# Editing a minibinder against a Massilia SmpA/OmlA lipoprotein

We started from an 86-residue minibinder that, as modelled, laid its strands against the loops of a Massilia lipoprotein SmpA/OmlA domain-containing protein.

The target: MRTPAVLVLTILFLQGCTQRSVEEQSRAFGNDEFTPKAWAAADRLGRGRMLASFLRQHPVKELSADQVRALLGQSTGYADYDENLAYFVGPSNVESEYGKGYLLIFVTDKKTGRIQQLRLVPSVEE

The starting binder: QAEVERRPNHVRYRLRNRRGELKDVVVFRIDDGEKQIFVDGKFKAYMSPVNGRIRVEAPTPDGQVEVYSYPPDALERILREFLDAQ

Backbone model:
């Protein structure tokens, strides 16, 4: 059975429009206001509820690893390299290449200490 | 031969597998006293103390979990086994 050319083109356009940011995905975890004090006292579910607020208050492109550590404290998870910062957030009923639970990863440039990328693994399913 | 880096929440070992390849082995402490084993940044297993022994839970590629039980002093053997399986 052959797929018509029109169908293939439609599939390509739809695929290009569906990627969601980490901030958009984090809204599924809740909508509590982030403060450093509340975050330090929270478990992973509470941290998940504050994540969207954190990302709105602190644009990742303006953060260094030192600033993330000052705001979020010591990493609670591990991802790839020692210079990265990683925090379990949200429910634990998922798994990824980093273990059980959602992992928020600040990919860090070792030389400059700047955050190069924000990842949430696994992605939140709709 | 082996380098060890100790941090508040993890220990990193630089170890050679039996093919002579240098690998990063990380043992990371998570909540509730559990530990995770990573080799070259890839998650391999959980370790936890159970009844005076070390329980190891290793996901398989088909989505199952293999469970092993080791003596309490077997950490180096456990790490060696994951290292050499690479």
């Amino acid at each position: 059975m052959r797929t018509p050319a029109v169908l293939v083109l439609t599939i390509l356009f739809l695929q290009g429009c569906t990627q969601r940011s980490v901030e958009e995905q984090s809204r599924a975890f809740g909508n509590d206001e982030f403060t450093p004090k509340a975050w330090a006292a929270a478990d992973r579910l509470g941290r998940g509820r504050m994540l969207a607020s954190f990302l709105r208050q602190h644009p990742v492109k303006e953060l260094s690893a030192d600033q993330v550590r000052a705001l979020l404290g010591q990493s609670t998870g591990y991802a790839d390299y020692d210079e990265n910062l990683a925090y379990f957030v949200g429910p634990s009923n998922v798994e990824s290449e980093y273990g059980k639970g959602y992992l928020l990863i600040f990919v860090t440039d070792k030389k400059t200490g700047r955050i190069q990328q924000l990842r949430l693994v696994p992605s939140v399913e709709e | 031969q082996a380098e060890v880096e100790r941090r508040p929440n993890h220990v990193r070992y630089r170890l050679r597998n039996r093919r002579g390849e240098l690998k990063d082995v990380v043992v990371f402490r998570i909540d509730d006293g559990e530990k995770q084993i990573f080799v070259d940044g890839k998650f391999k297993a959980y370790m936890s103390p159970v009844n005076g022994r070390i329980r190891v839970e290793a996901p398989t590629p088909d989505g199952q979990v293999e469970v092993y039980s080791y003596p309490p002093d077997a950490l180096e053997r456990i790490l060696r086994e994951f290292l050499d399986a690479q």

The binder's V26, F28 and F38 gathered around target Y78, while its H10 and R12 reached target D82. At one edge, binder N9 met target Q74 and S75; at another, binder F43 and Y46 ran along target E97 to K100.

All the structures and effects here came from prediction, and real binding may differ. Each variant was made from, and compared with, the best design so far, which we'll call the reference.

## The loop near Q74 and the surface around Y78

We began with P8N, which was expected to hurt badly. The binder's loop proline had only brushed target Q74, yet the variant could not be placed with confidence. Proline restricts the backbone, so it may have been holding the loop in shape.

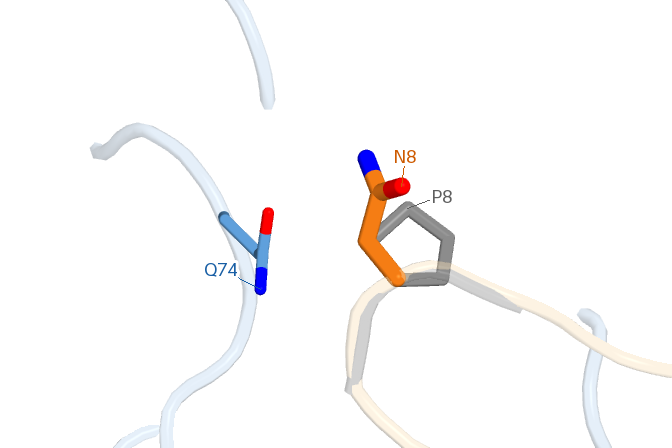
P8N near target Q74, overlaid on the reference pose, with the old side chain gray, the new one orange and target residues blue. Here and below, any dashes link polar atoms that lie close in one sampled model; the description keeps to bonds found in a majority of the models.

F38I, F43V and Y46V together underperformed in silico, leaving the pose uncertain. These aromatic residues had rested against the target's Y78, Y98 and G99, and K100, respectively. Smaller, branched side chains probably covered that surface less well.

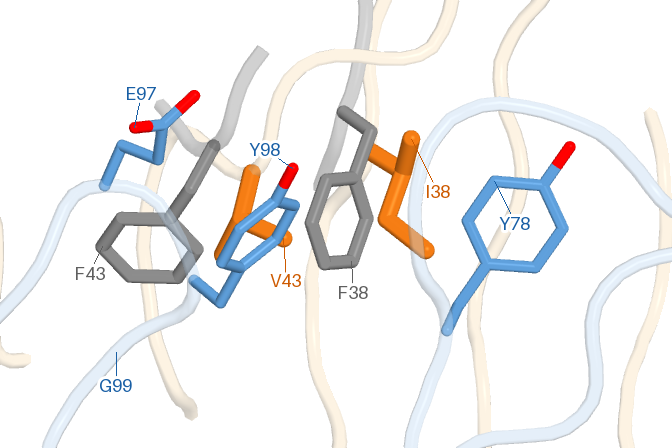
F43V and F38I with target Y78, E97, Y98 and G99.

Next came P8R with M47L, also expected to hurt. No reliable pose emerged. Binder M47 had no lasting target contact, and losing the proline beside target Q74 was again a plausible cause, though the edits were not separated.

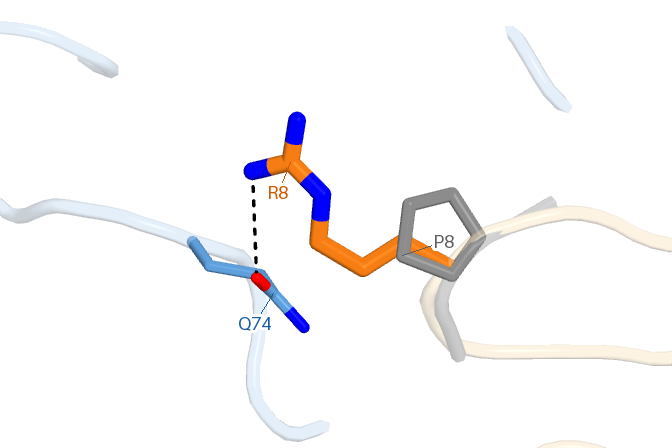
P8R beside target Q74.

F28Y underperformed the reference in silico. The phenylalanine had lain across target T76, G77 and Y78, and adding just a hydroxyl left the placement doubtful. Perhaps that spot offered a polar group neither room nor a partner.

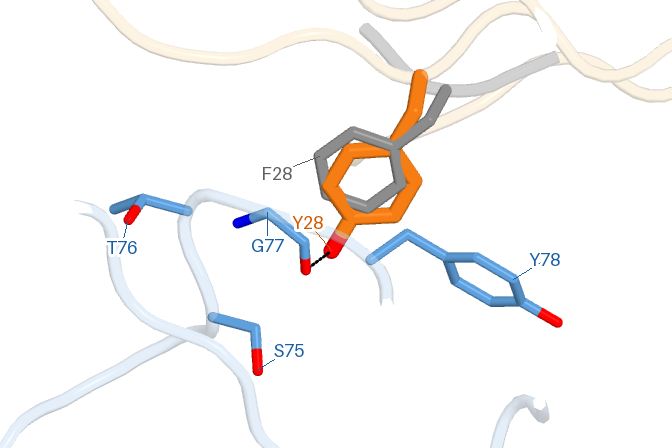
F28Y with target S75, T76, G77 and Y78.

Pairing N9L with G41I was expected to hurt considerably, and gave no dependable pose. Leucine could not reproduce the asparagine's side-chain hydrogen bonding at the backbone of target S75. Isoleucine added bulk where glycine had grazed target D80 and Y98. Either could have been responsible.

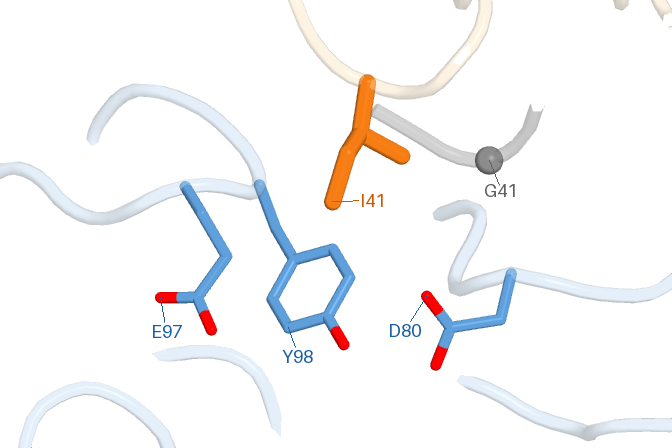
G41I overlaid on the reference pose, with target D80, E97 and Y98.

The combination of E34Q, F38M and Q64S outperformed the reference by a wide margin in silico. Methionine kept the contact with target Y78, while binder positions 34 and 64 made no steady contact before or after. Elsewhere, binder D31 gained a salt bridge to target R44, and target D80 gained a backbone hydrogen bond from binder G41 and a salt bridge from binder K42. Binder H10 stopped leaning on target Y78. Flexible methionine may have let the surfaces settle together, but no edit could be credited alone. This became the reference.

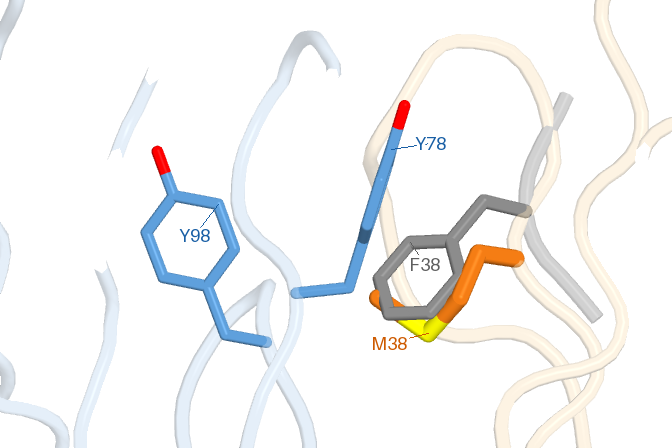
F38M with target Y78 and Y98.

## The contacts with D80, Y98 and D82

D24F, I30M and G41N underperformed heavily in silico. Binder position 24 lost its faint touch on target Y78, and M30 only skimmed the target. N41 lay against target D80 without glycine's backbone hydrogen bond. Although binder H10 returned to target Y78, the salt bridges from binder D31 and K42 to target R44 and D80 disappeared, which probably mattered more.

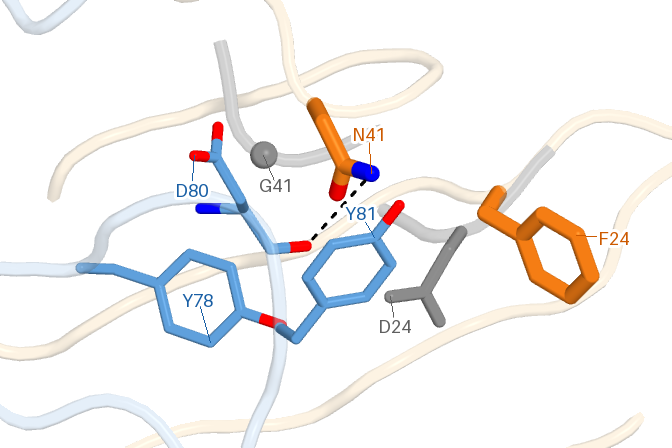
G41N and D24F with target Y78, D80 and Y81.

With F43L and M47L, the change was expected to hurt severely, and the pose became unreliable. Binder F43 had hydrogen-bonded to target E97, backbone to backbone, while resting on target Y98 and G99. Leucine kept the hydrophobic character but lacked the flat ring that may have supported this arrangement.

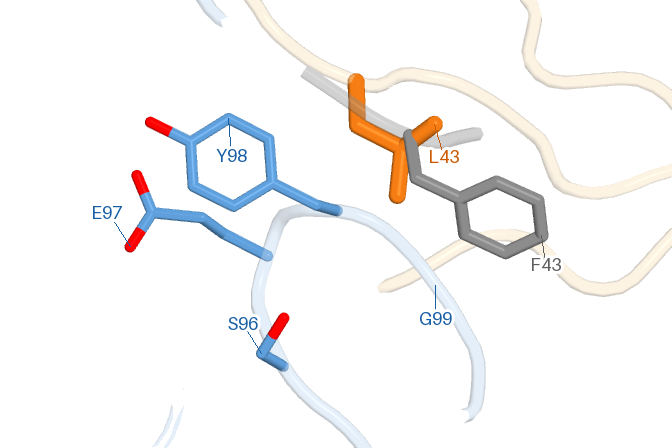
F43L with target S96, E97, Y98 and G99.

N9R with R12H fell far short in silico, with no trustworthy placement. The first edit put a long, charged side chain where asparagine had met target Q74 and S75. The second replaced an arginine that had hydrogen-bonded to target Y78 and formed a salt bridge with target D82. Histidine, shorter and mostly neutral, was unlikely to do both.

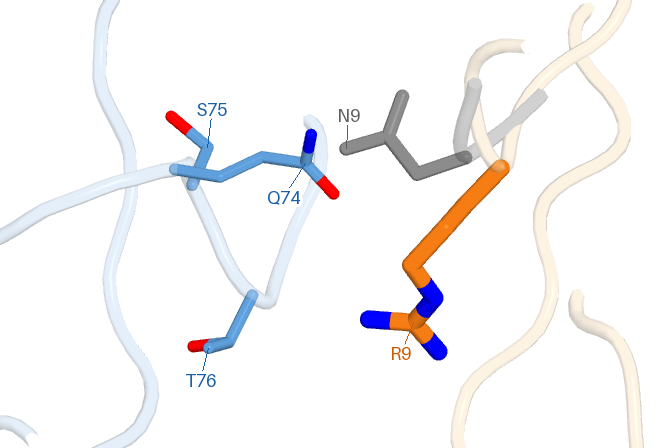
N9R overlaid on the reference pose, with target Q74, S75 and T76.

I30T, on its own, was expected to help. Isoleucine had hardly reached target T76 and F88, whereas threonine sat against F88, and neighbouring binder D31 now nestled against target R44 and T76. The smaller side chain seemingly allowed a closer fit. We carried it forward.

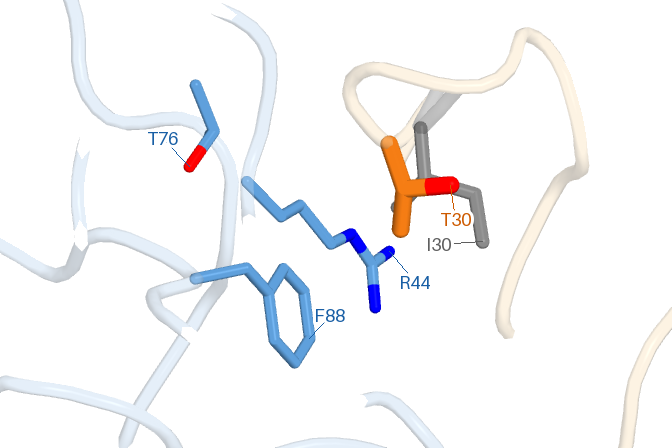
I30T with target R44, T76 and F88.

R7K with N51D outperformed that reference in silico. Arginine had only grazed target D82, but lysine formed a salt bridge with it, and binder K42 gained a hydrogen bond to target Y98. Binder loop position 51 had no steady contact either way. The new charge pair was the likelier explanation, though it was not isolated. Both edits joined the reference.

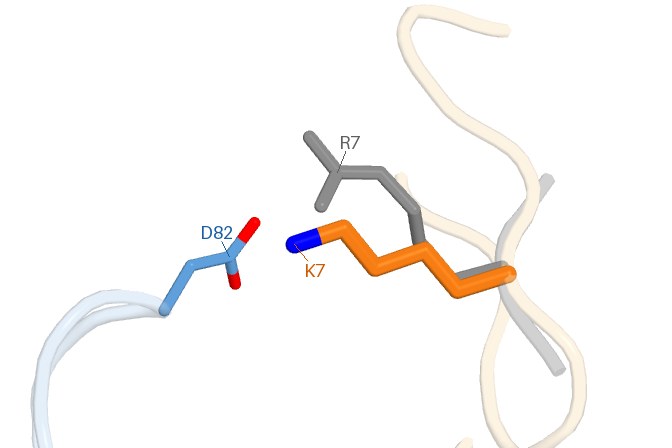
R7K beside target D82.

## The patch at R44 and the edge along E97

Combining D31N and Y46H was expected to hurt greatly, and the binder's position became uncertain. Asparagine removed the charge that had paired with target R44. Histidine shortened a side chain that had hydrogen-bonded to the backbone of target K100. Both losses could have contributed.

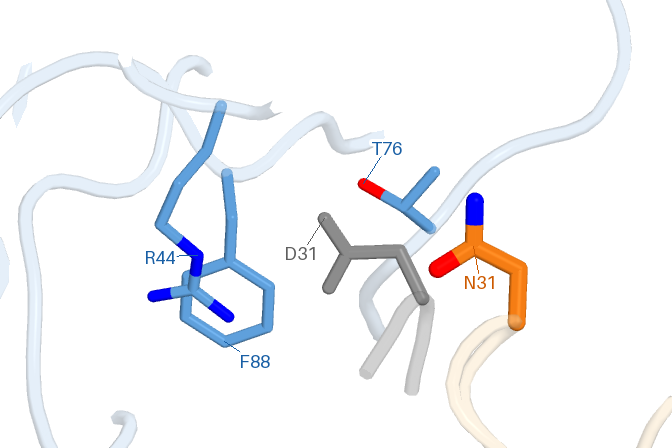
D31N with target R44, T76 and F88.

F43T alone underperformed sharply in silico and yielded no convincing pose. Threonine retained the backbone groups that had bonded to target E97, but offered little surface to target Y98 and G99. Together with the valine and leucine variants, this suggested that the ring itself mattered.

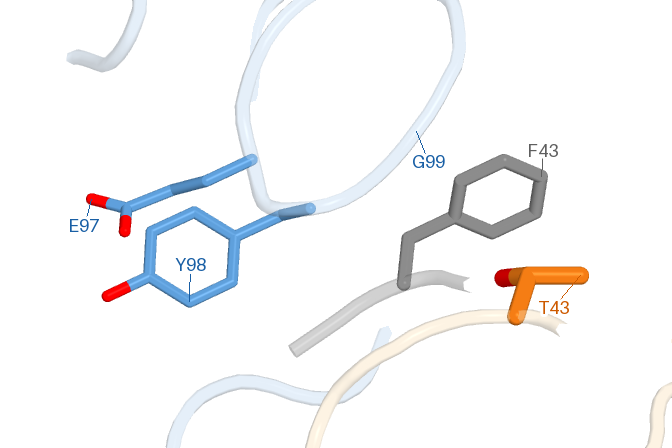
F43T overlaid on the reference pose, with target E97, Y98 and G99.

R18E, T30N and E66K were together expected to hurt substantially. N30 still touched target F88, and the binder's charge reversals at 18 and 66 made no steady target contact. Binder N9 slipped off target Q74, and binder K42 lost its hydrogen bond to target Y98. These distant changes did not clearly explain so large a drop.

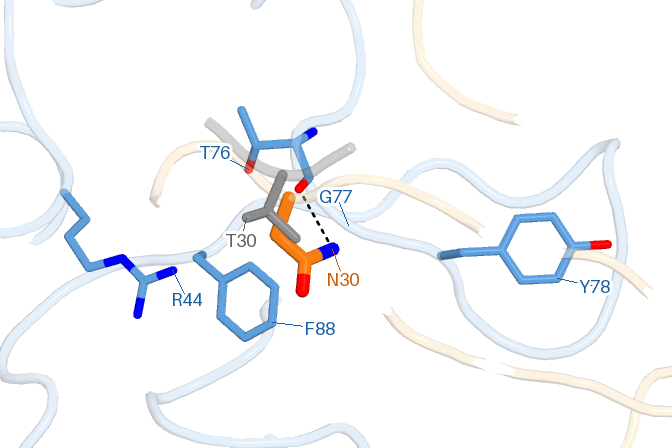
T30N with target R44, T76, G77, Y78 and F88.

## Between Y78 and the acidic residues

V26F with K42L underperformed by a long way in silico, and no pose could be trusted. Phenylalanine may have crowded target Y78, where valine had fitted. Leucine could supply neither lysine's salt bridges to target D80 and E97 nor its hydrogen bond to target Y98.

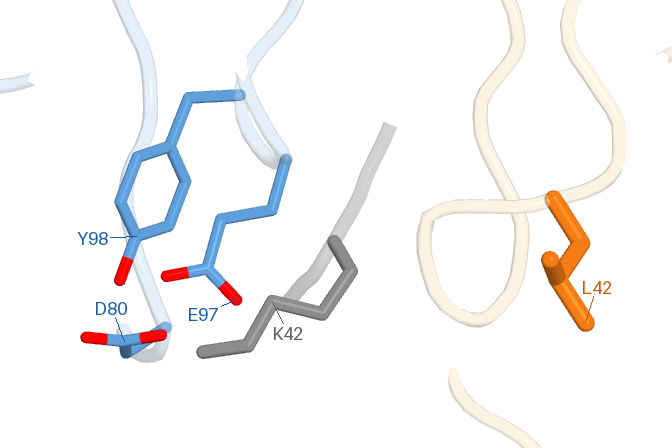
K42L overlaid on the reference pose, with target D80, E97 and Y98.

V26L plus G41L was likewise expected to hurt a great deal. Both leucines contacted target Y78, and binder Y46 rested on target K100. But the backbone bond from binder position 41 to target D80 was gone, as were binder K42's bridge to D80, binder H10's hydrogen bond to target D82 and binder N9's contact with target Q74. Binder E57 also approached the like-charged target E95. The extra bulk apparently displaced useful polar contacts.

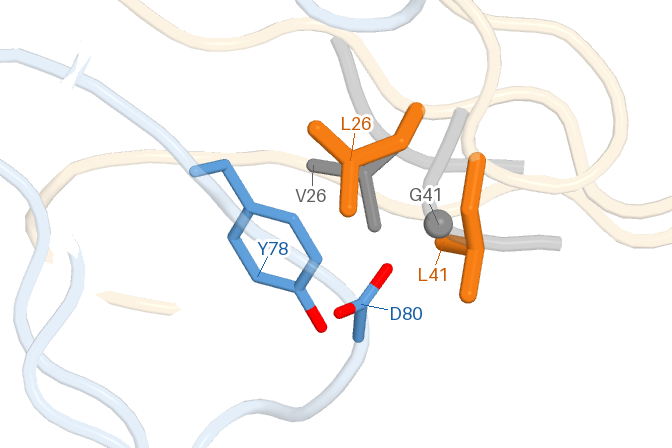
G41L and V26L with target Y78 and D80.

The single edit K42E drastically underperformed in silico, leaving the pose unresolved. It put a negative charge where lysine had bridged target D80 and E97, presumably turning attraction into repulsion.

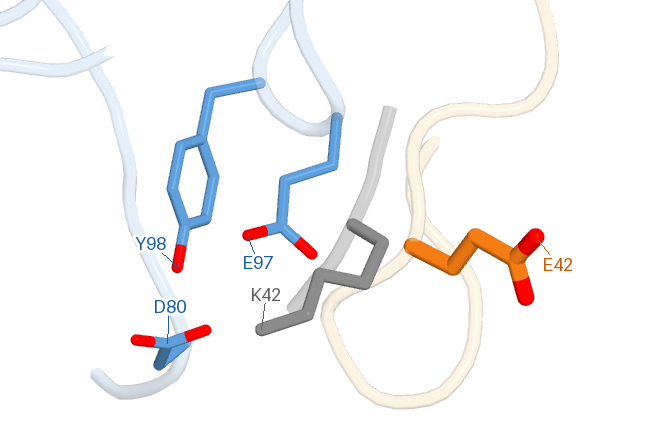
K42E overlaid on the reference pose, with target D80, E97 and Y98.

## What this target wants from a binder

The best design carried R7K, I30T, E34Q, F38M, N51D and Q64S. It far outperformed the start in silico and had a confidently predicted interface.

Its sequence: QAEVERKPNHVRYRLRNRRGELKDVVVFRTDDGQKQIMVDGKFKAYMSPVDGRIRVEAPTPDGSVEVYSYPPDALERILREFLDAQ

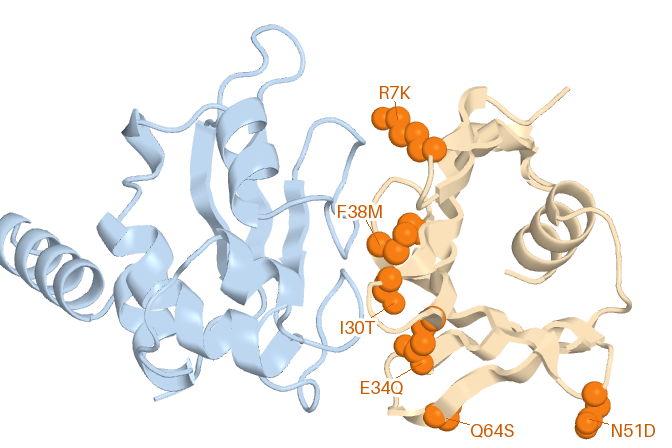
The final complex, with the target pale blue, the binder pale orange and side chains that differ from the start as orange spheres.

The predictions favored a closely fitted hydrophobic surface: binder V26, F28 and M38 around target Y78, the ring of binder F43 against target Y98 and G99, and a small threonine at binder position 30 against target F88.

Around that surface, they favored complementary charges. Binder K7 and R12 paired with target D82, binder K42 with target D80 and E97, and binder D31 and D32 with target R44. Binder N9, G41, F43 and Y46 added hydrogen bonds to the target's backbone.

The clearest things to avoid, from single edits, were replacing binder P8 with asparagine, adding a hydroxyl to F28, trading the F43 ring for threonine and reversing the charge of K42. Larger residues at binder positions 26 and 41 were also disfavored in the predictions, although they were only ever tried alongside other edits.